Client: This site mixes exposed hydrophobic side chains with a strand whose backbone needs hydrogen-bond partners. How does an antibody Fv satisfy both? The target is a DUF3077 domain-containing protein from Pseudomonas.

Target sequence: MTTDHDLKTVGKTLFGRYDAENIPLFSVSAGVSIEEALEHASCLMGCVRELTLVDSMGDEADVRVWSAHYLGEMAKAIIDDVTIGLKHSRTRP

Starting design: VH: EVQLVQSGAEVKKPGSSVKVSCKASGGTFFGYVVSWVRQAPGQGLEWMGGYLSAFLLANYAQKFQGRVTITADESTSTAYMELSSLRSEDTAVYYCARQMPGGFIKLVDADEYSDYWGQGTLVTVSS VL: DIQMTQSPSSLSASVGDRVTITCRASQSVSKFLNWYQQKPGKAPKLLIYDASSLQSGVPSRFSGSGSGTDFTLTISSLQPEDFATYYCQQHYSFLWTFGQGTKLEIK

The two are predicted to dock like this:
């Protein structure tokens, strides 16, 4: 059937809701291979891990928490978009 | 339409710092990357770093890590690049640009691919 | 860092010629490669985004192709205003990089 190199992001996952109307600002880009997309999500989660290491509560604490939240949201959006693509590719003849 | 206007040319001594401003009219930096790109006389384009204010996320090229800081003030629609510990090889034209978020994300409502550049700011570092 | 290498470094051509410039990435950048034109004393101007998409207001004689590591910018019929330096730029990683540039001169 479909091979792994044919599976790509579908570009249907929305994220980044900043206003009171909860309207998303961003979407995942379509047409990126699943392998590349998951490698990026892994990198983003690595950044989230580093940002959430608690060492200092100085001026940077709020920025680090919000940055980790937004990077985590992006990583989740990529994984969700990959998951949608995988579900669509499982068509039985 | 979006227009980016940069602060004027500067002459600096080695070891000092420079802070270049970039004001957007007709638009915002929120949701976009503000990039800073420099070009030494007769040389190619060199990406210094970018800031995505929606994520509070700055990324700097390794060559400039520790010397460059890129920020944006959304209330004034103005971005800044500060470069410290200046040397003669930092003599260049410095450009700001408002660009789409990188690779794996898109702005949902953008009809056009955002790519707006300032006019450039000459920074001369000399004794 | 992802290194971007352009070929050729410089090129002489006549009005009406078909011109091809290539860009090679040190690792896959998927489709996330842009092409820029720069004239002396001016800011760069985006021509092609995401490998093959033509930017609004750019003449259709410009086209781009490629994916992964190998990319091509083509000018189908060179015009006098096309003499400039051309750069590729990847935005796949969080650290963006430009190619070293290709200077296109009139023969």
């Amino acid at each position: 059937m479909t091979t792994d190199h044919d599976l790509k992001t579908v570009g249907k996952t929305l994220f980044g809701r900043y206003d009171a109307e909860n309207i998303p600002l961003f979407s995942v880009s379509a047409g990126v291979s699943i392998e590349e997309a998951l490698e990026h999500a892994s990198c983003l989660m690595g950044c989230v891990r580093e940002l959430t290491l608690v060492d200092s509560m100085g001026d940077e604490a709020d920025v680090r928490v919000w940055s980790a939240h937004y990077l985590g949201e992006m990583a989740k959006a990529i994984i969700d978009d990959v998951t949608i693509g995988l579900k669509h590719s499982r068509t039985r003849p | 339409e979006v227009q980016l206007v940069q602060s004027g040319a500067e002459v600096k001594k080695p070891g000092s710092s420079v802070k270049v401003s970039c004001k957007a009219s007709g638009g915002t930096f929120f949701g976009y990357v503000v990039s800073w790109v420099r070009q030494a006389p007769g040389q190619g384009l060199e990406w210094m770093g970018g800031y995505l204010s929606a994520f509070l996320l700055a990324n700097y090229a390794q060559k400039f890590q520790g010397r460059v800081t890129i920020t944006a003030d959304e209330s004034t629609s103005t971005a800044y690049m500060e470069l410290s510990s200046l040397r003669s090889e930092d003599t260049a034209v410095y450009y700001c640009a408002r660009q789409m978020p990188g690779g794996f994300i898109k702005l949902v409502d953008a009809d056009e691919y955002s790519d707006y550049w300032g006019q450039g700011t000459l920074v001369t570092v000399s004794s | 860092d992802i290194q971007m290498t352009q070929s050729p470094s410089s090129l002489s051509a006549s009005v009406g010629d078909r011109v091809t410039i290539t860009c090679r990435a040190s690792q896959s950048v998927s489709k996330f490669l842009n092409w820029y034109q720069q004239k002396p004393g001016k800011a760069p101007k985006l021509l092609i985004y995401d490998a093959s998409s033509l930017q609004s207001g750019v003449p259709s004689r410009f086209s781009g192709s490629g994916s992964g590591t190998d990319f091509t910018l083509t000018i189908s019929s060179l015009q006098p205003e096309d003499f400039a330096t051309y750069y590729c730029q990847q935005h796949y990683s969080f650290l963006w990089t430009f190619g070293q540039g290709t200077k296109l001169e009139i023969k």

Consultant: Every structure and binding effect here is a prediction and may be mistaken. Numbering is sequential along each chain. HC and LC mark the antibody's heavy and light chains, and unmarked residues are the target's.

Initially, CDR-H3 pairs with the strand region through backbone hydrogen bonds: HC F104 to S29, HC K106 to S27 and HC V108 to L25. In CDR-H2, HC F55 lies against F26 and the helical residues Y70 and M74. The light chain reaches A30, V32, E36 and L44.

Client: What does HC F30L+F55Y+F104W + LC S30G do?

Consultant: It underperforms the start in silico. HC W104 reaches L44 and M74 but gives up V32, E36 and A37. HC Y55 gains a hydrogen bond to E73, while the backbone bonds from HC 55 and 56 to S67 disappear. The other replacements leave their contacts unchanged, so the larger aromatics may be responsible.

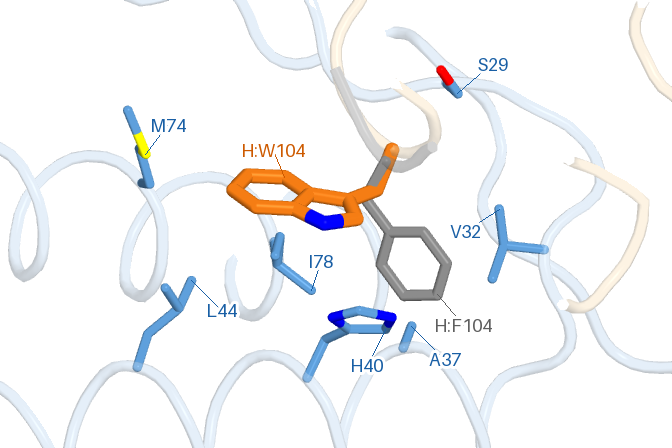
HC F104W near V32, H40 and L44, with the old side chain gray, the new one orange and target residues blue. In every panel, a dashed line is a polar contact in that particular model; a bond that most other predictions lack is treated as absent in the text.

Client: And HC F30R+F104L?

Consultant: The modelled interface improves, making this the best design so far. In CDR-H1, HC R30 trades packing on Y18 and L25 for a salt bridge with D19. The smaller HC L104 still fits against V32, A37 and H40 and adds a hydrogen bond to S29. Either the charge pairing or the new fit could account for the gain.

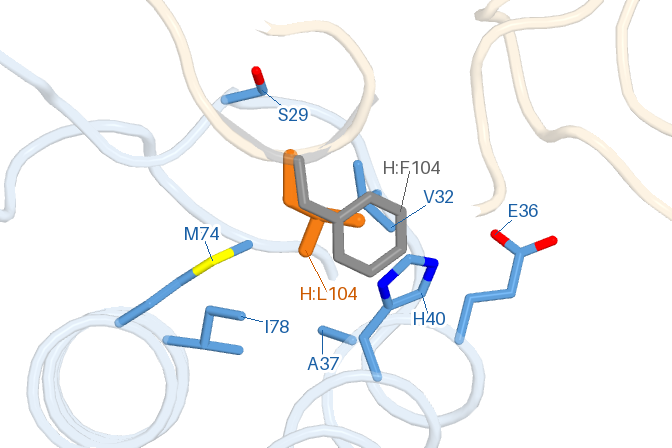
HC F104L with S29, V32, A37 and H40.

Client: Building on that, what about HC G31D+F55V+G103Y + LC S30N?

Consultant: The modelled interface deteriorates sharply, with no reliable binding arrangement. HC G103 had bonded to S29 through its backbone, where tyrosine may not fit. Aspartate at HC 31 would also put charge beside hydrophobic L25 and F26. Neither explanation is isolated.

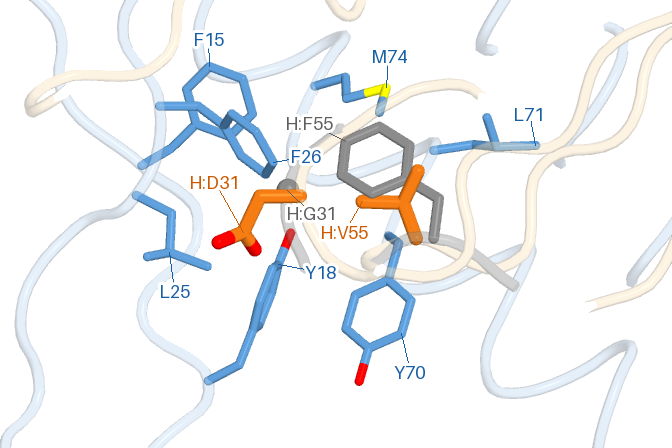
HC F55V and HC G31D with L25, F26, Y70 and M74.

Client: How does HC I105R+L107M+V108R + LC Y92N fare?

Consultant: It underperforms badly in silico and finds no dependable placement. HC I105 had covered F15, F26 and M74, and HC V108 had rested on L25, F26 and S27. Two arginines on this largely nonpolar surface probably lack partners for their charges.

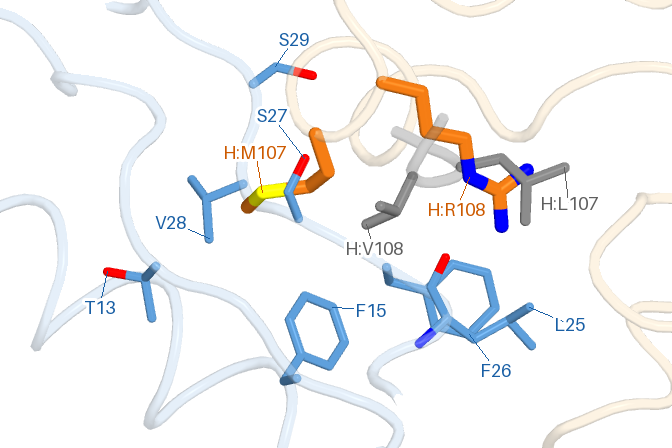
HC V108R and HC L107M overlaid on the earlier pose, beside L25, F26 and S27.

Client: What happens with HC R30Y+L104P?

Consultant: There is a large deterioration in the modelled interface, leaving the pose uncertain. Tyrosine cannot form the D19 salt bridge. Proline has no amide hydrogen and constrains the backbone, which plausibly disrupts the pairing of HC 104 with S29.

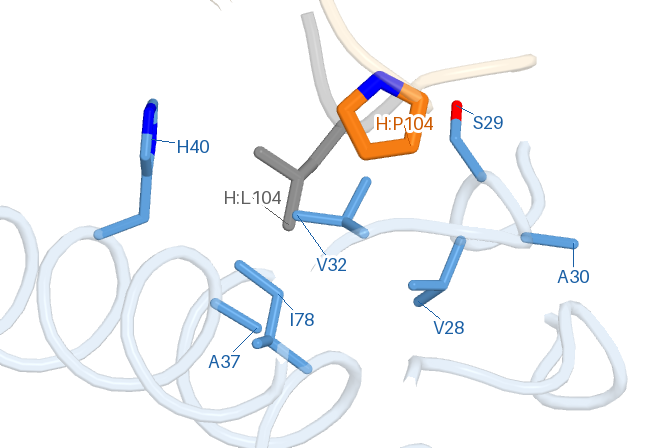
HC L104P superimposed on the earlier pose, with S29, V32 and H40.

Client: And HC F55L+K106N?

Consultant: This variant underperforms heavily in silico, without a credible complex. HC F55 had touched F15, F26, Y70 and M74, and leucine would change that fit. HC K106 had paired with S27, and asparagine favors extended strands less than lysine does. Either could contribute.

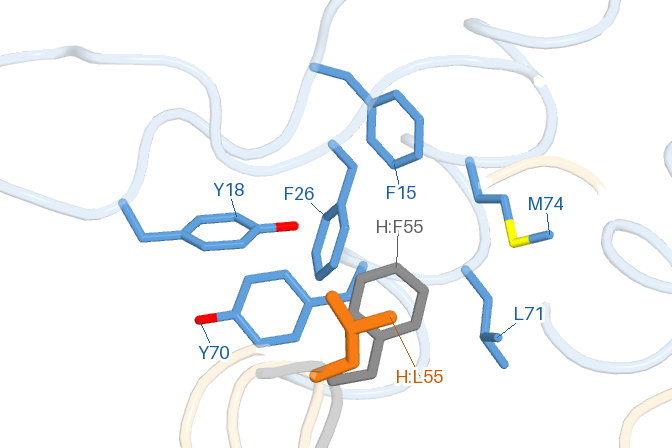
HC F55L placed on the earlier pose, among F15, F26, Y70 and M74.

Client: What of HC A54I+F55V+M100E + LC K31R?

Consultant: It outperforms the best design so far in silico and takes its place. HC I54 extends alanine's F26 contact to Y18 and L25. HC V55 releases F15 and F26, keeps Y70 and M74, and gains Y18. The two branched side chains may share this hydrophobic patch more effectively. LC R31 preserves the hydrogen bond to the A30 backbone, and HC 100 has no stable contact before or after. HC F55V also appeared in an unfavorable variant, so its companions evidently matter.

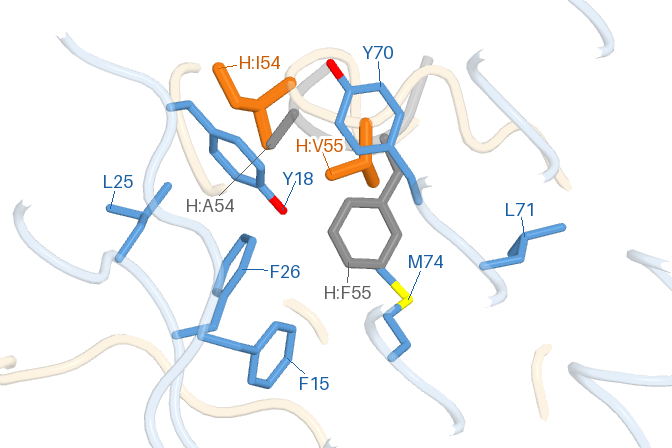
HC F55V and HC A54I with Y18, L25, F26, Y70 and M74.

Client: From there, what does HC A58L + LC Y92S give?

Consultant: The modelled interface improves, and both replacements carry forward into the best design so far. The contacts do not explain why. HC 58 has no lasting target contact in either form. LC Y92, in CDR-L3, had packed against E36 and H40 and hydrogen-bonded to H40, whereas serine only grazes H40. HC L57 also loses L71.

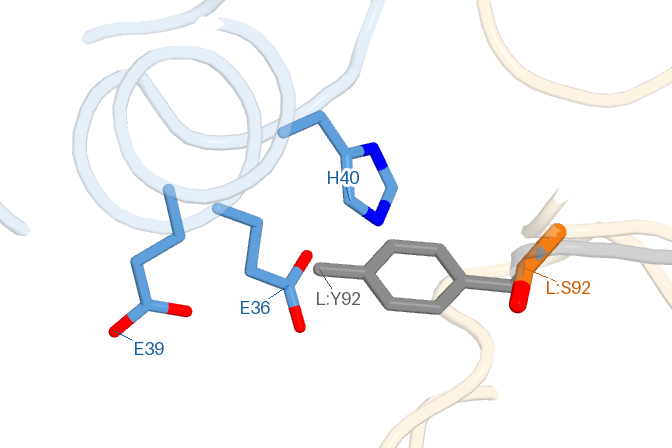
LC Y92S beside E36, E39 and H40.

Client: How about HC L104F+A110E?

Consultant: In silico it underperforms by a wide margin, with no trustworthy pose. HC L104 had fitted against V32, A37, H40 and I78. Phenylalanine occupied this spot at the start, so size alone is an incomplete explanation. HC A110 had no regular target contact, but glutamate there might disturb the loop.

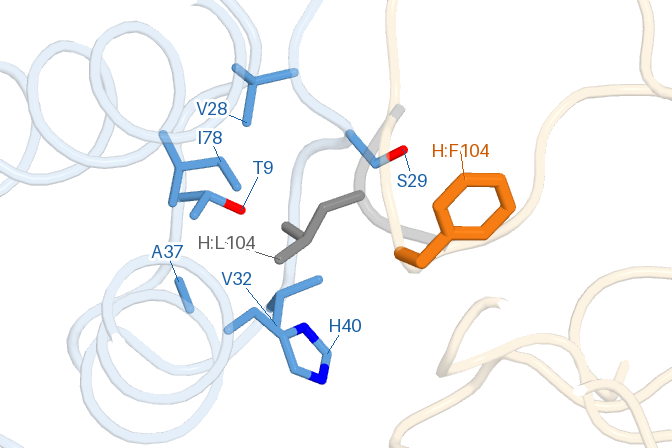
HC L104F overlaid on the earlier pose, with V32, A37, H40 and I78.

Client: And HC I54R+V55W+L57I + LC S30M?

Consultant: The modelled interface deteriorates greatly and the antibody shifts. HC R54 leaves Y18, L25 and F26 for H40 and a salt bridge with E39. HC W55 moves to C43, HC I57 loses M74, and LC M30 brushes M57 and R64. Hydrogen bonds from HC G103 to S29 and LC S28 to E36 vanish. Charge and bulk together probably displace CDR-H2 from its hydrophobic patch.

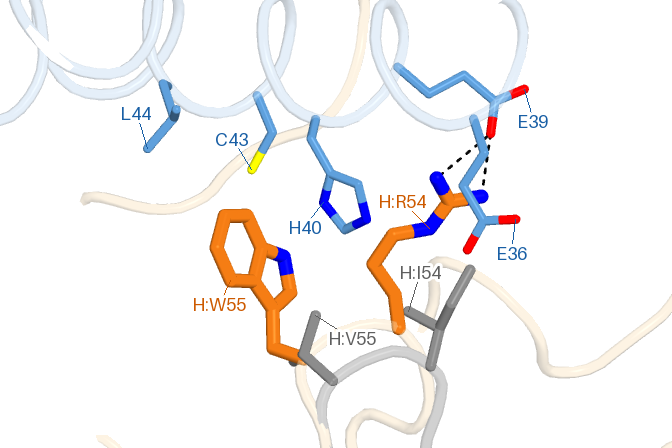
HC I54R and HC V55W near E39, H40 and C43, with the old binder laid onto the new pose.

Client: What comes of HC G103T+I105T?

Consultant: It strongly underperforms in silico, and its placement is unresolved. Threonine at HC 103 restricts the backbone that bonded to S29. At HC 105 it offers less hydrocarbon, plus a hydroxyl, to F15, F26 and M74. Both are plausible costs.

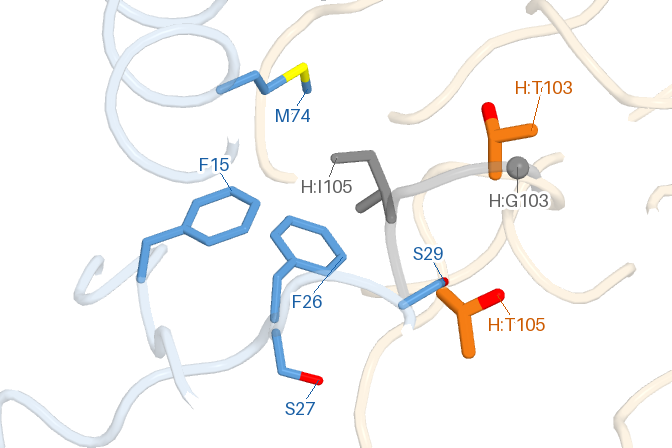
HC I105T and HC G103T superimposed on the earlier pose, with F15, F26, S29 and M74.

Client: What about HC L52I+V55F+K106R+L107A?

Consultant: The modelled interface deteriorates markedly. HC I52 loses F26, and HC A107 hardly reaches L25 and F26, which leucine had covered. HC F55 gains F26, and HC R106 keeps the S27 pairing. Elsewhere, contacts with S67 and L71 return, but HC I54 loses L25, HC L56 loses Y70 and HC G103 loses S29. Thinner packing around L25 and F26 may be the main cost.

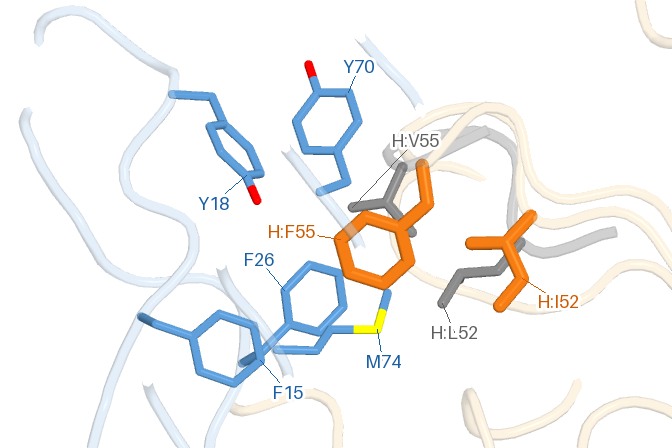
HC V55F and HC L52I with Y18, F26, Y70 and M74.

Client: And HC I54M + LC R31Q?

Consultant: It performs about equally in silico, so the best design so far stands. Methionine keeps Y18 and L25 while losing F26. Glutamine bonds to the A30 backbone as lysine and arginine did, suggesting that LC 31 needs a hydrogen-bond donor more than a charge.

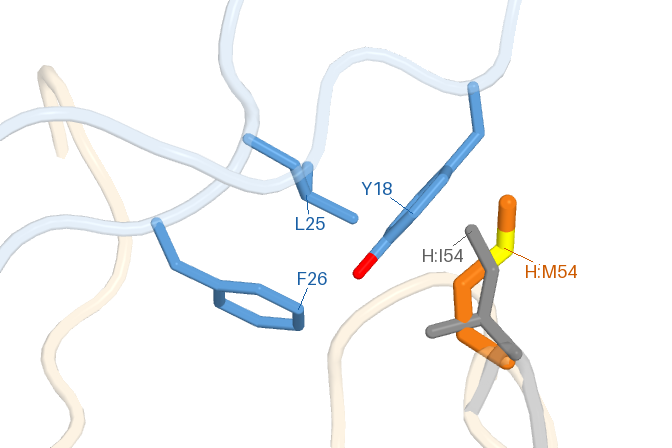
HC I54M with Y18, L25 and F26.

Client: How does HC L104F+L107T do?

Consultant: A steep deterioration shows in the modelled interface. HC F104 retains all of leucine's contacts and adds E36, and HC K106 gains S29. However, HC T107 scarcely meets L25 and F26. That lost cover is a likely cause, although both variants restoring HC F104 fare poorly.

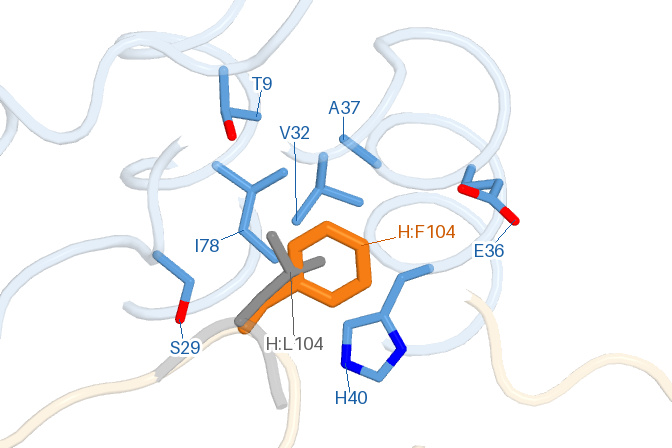
HC L104F with V32, E36, A37, H40 and I78.

Client: What does HC G31R + LC F32Y bring?

Consultant: It underperforms substantially in silico. HC R31 packs on L25 and F26, which glycine only skimmed, but HC L52 loses F26 and HC I54 loses L25, perhaps through crowding. LC Y32 weakens phenylalanine's contact with S29 and V32, and the HC G103 bond to S29 goes. New contacts at S67 and C43 apparently do not compensate.

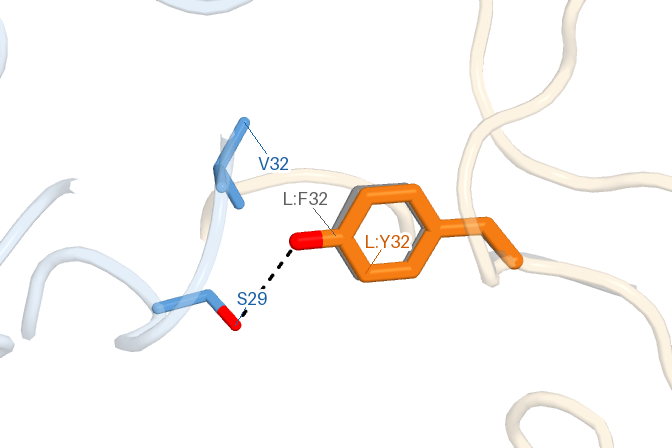
LC F32Y beside S29 and V32.

Client: And HC K106G+V108I?

Consultant: The modelled interface deteriorates severely, with no convincing pose. These positions had paired with the backbones of S27 and L25. Glycine can make the same bonds, but its flexibility may loosen the strand, and isoleucine's extra carbon could crowd valine's place.

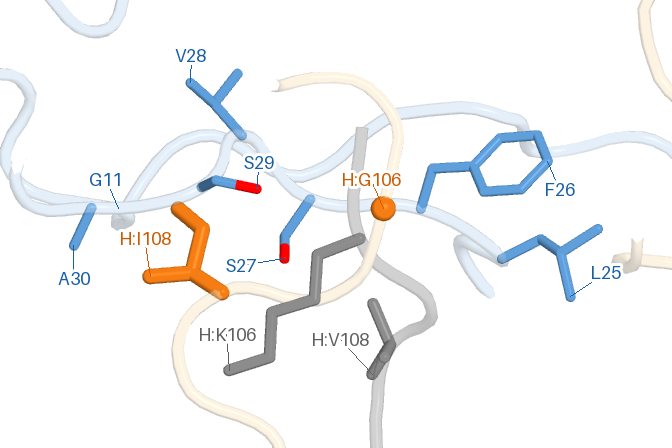
HC V108I and HC K106G placed on the earlier pose, along L25, F26 and S27.

Client: What about HC L107W+V108Q?

Consultant: This one underperforms considerably in silico, though the contacts change little. HC W107 still lies on L25 and F26. HC Q108 keeps the L25 backbone bond while exchanging S27 for L14, and HC K106 gains S29. Tryptophan's bulk or glutamine's polarity may fit poorly, but that is conjecture.

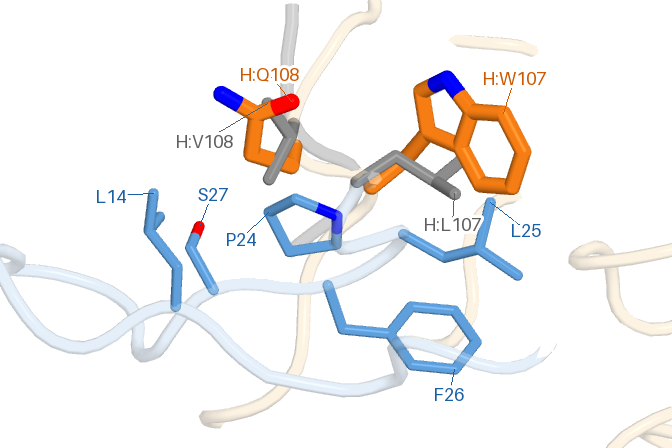
HC V108Q and HC L107W with L14, L25, F26 and S27.

Client: Which design is best overall?

Consultant: The one carrying HC F30R+A54I+F55V+A58L+M100E+F104L + LC K31R+Y92S. It far outperforms the start in silico, and its interface is predicted with confidence.

Final design: VH: EVQLVQSGAEVKKPGSSVKVSCKASGGTFRGYVVSWVRQAPGQGLEWMGGYLSIVLLLNYAQKFQGRVTITADESTSTAYMELSSLRSEDTAVYYCARQEPGGLIKLVDADEYSDYWGQGTLVTVSS VL: DIQMTQSPSSLSASVGDRVTITCRASQSVSRFLNWYQQKPGKAPKLLIYDASSLQSGVPSRFSGSGSGTDFTLTISSLQPEDFATYYCQQHSSFLWTFGQGTKLEIK

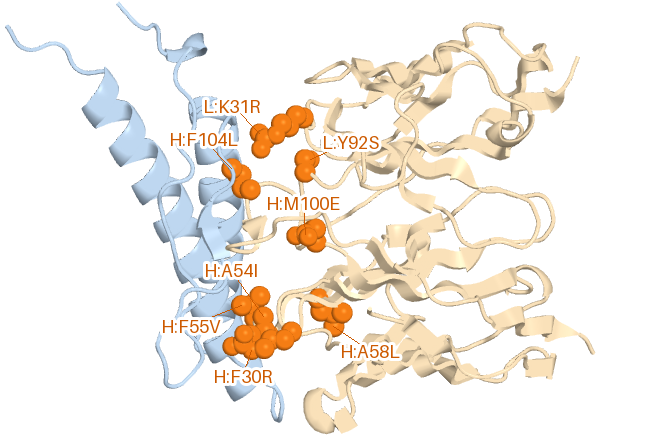
The final complex, with the target pale blue, the binder pale orange and side chains differing from the start as orange spheres.

Client: So what does this target want from a binder?

Consultant: The predictions favor a CDR-H3 that pairs with S29, S27 and L25 through the backbones of HC 104, 106 and 108. They favor glycine at HC 103, leucine at HC 104 against V32, A37 and H40, and lysine at HC 106. Medium aliphatic side chains at HC I105, L107 and V108 cover the patch around F15, L25, F26 and M74.

In CDR-H2, they favor HC L52, isoleucine or methionine at HC 54, and HC V55, together covering Y18, F26, Y70 and M74. Around the edge, they favor HC R30 pairing with D19, a donor at LC 31 for A30, and LC F32 against V32.

They argue against charge on the hydrophobic patch, proline or glycine at the strand-pairing positions, replacing HC G31 or HC G103, and shrinking HC L107. Because replacements always came in groups, each of these preferences remains an inference.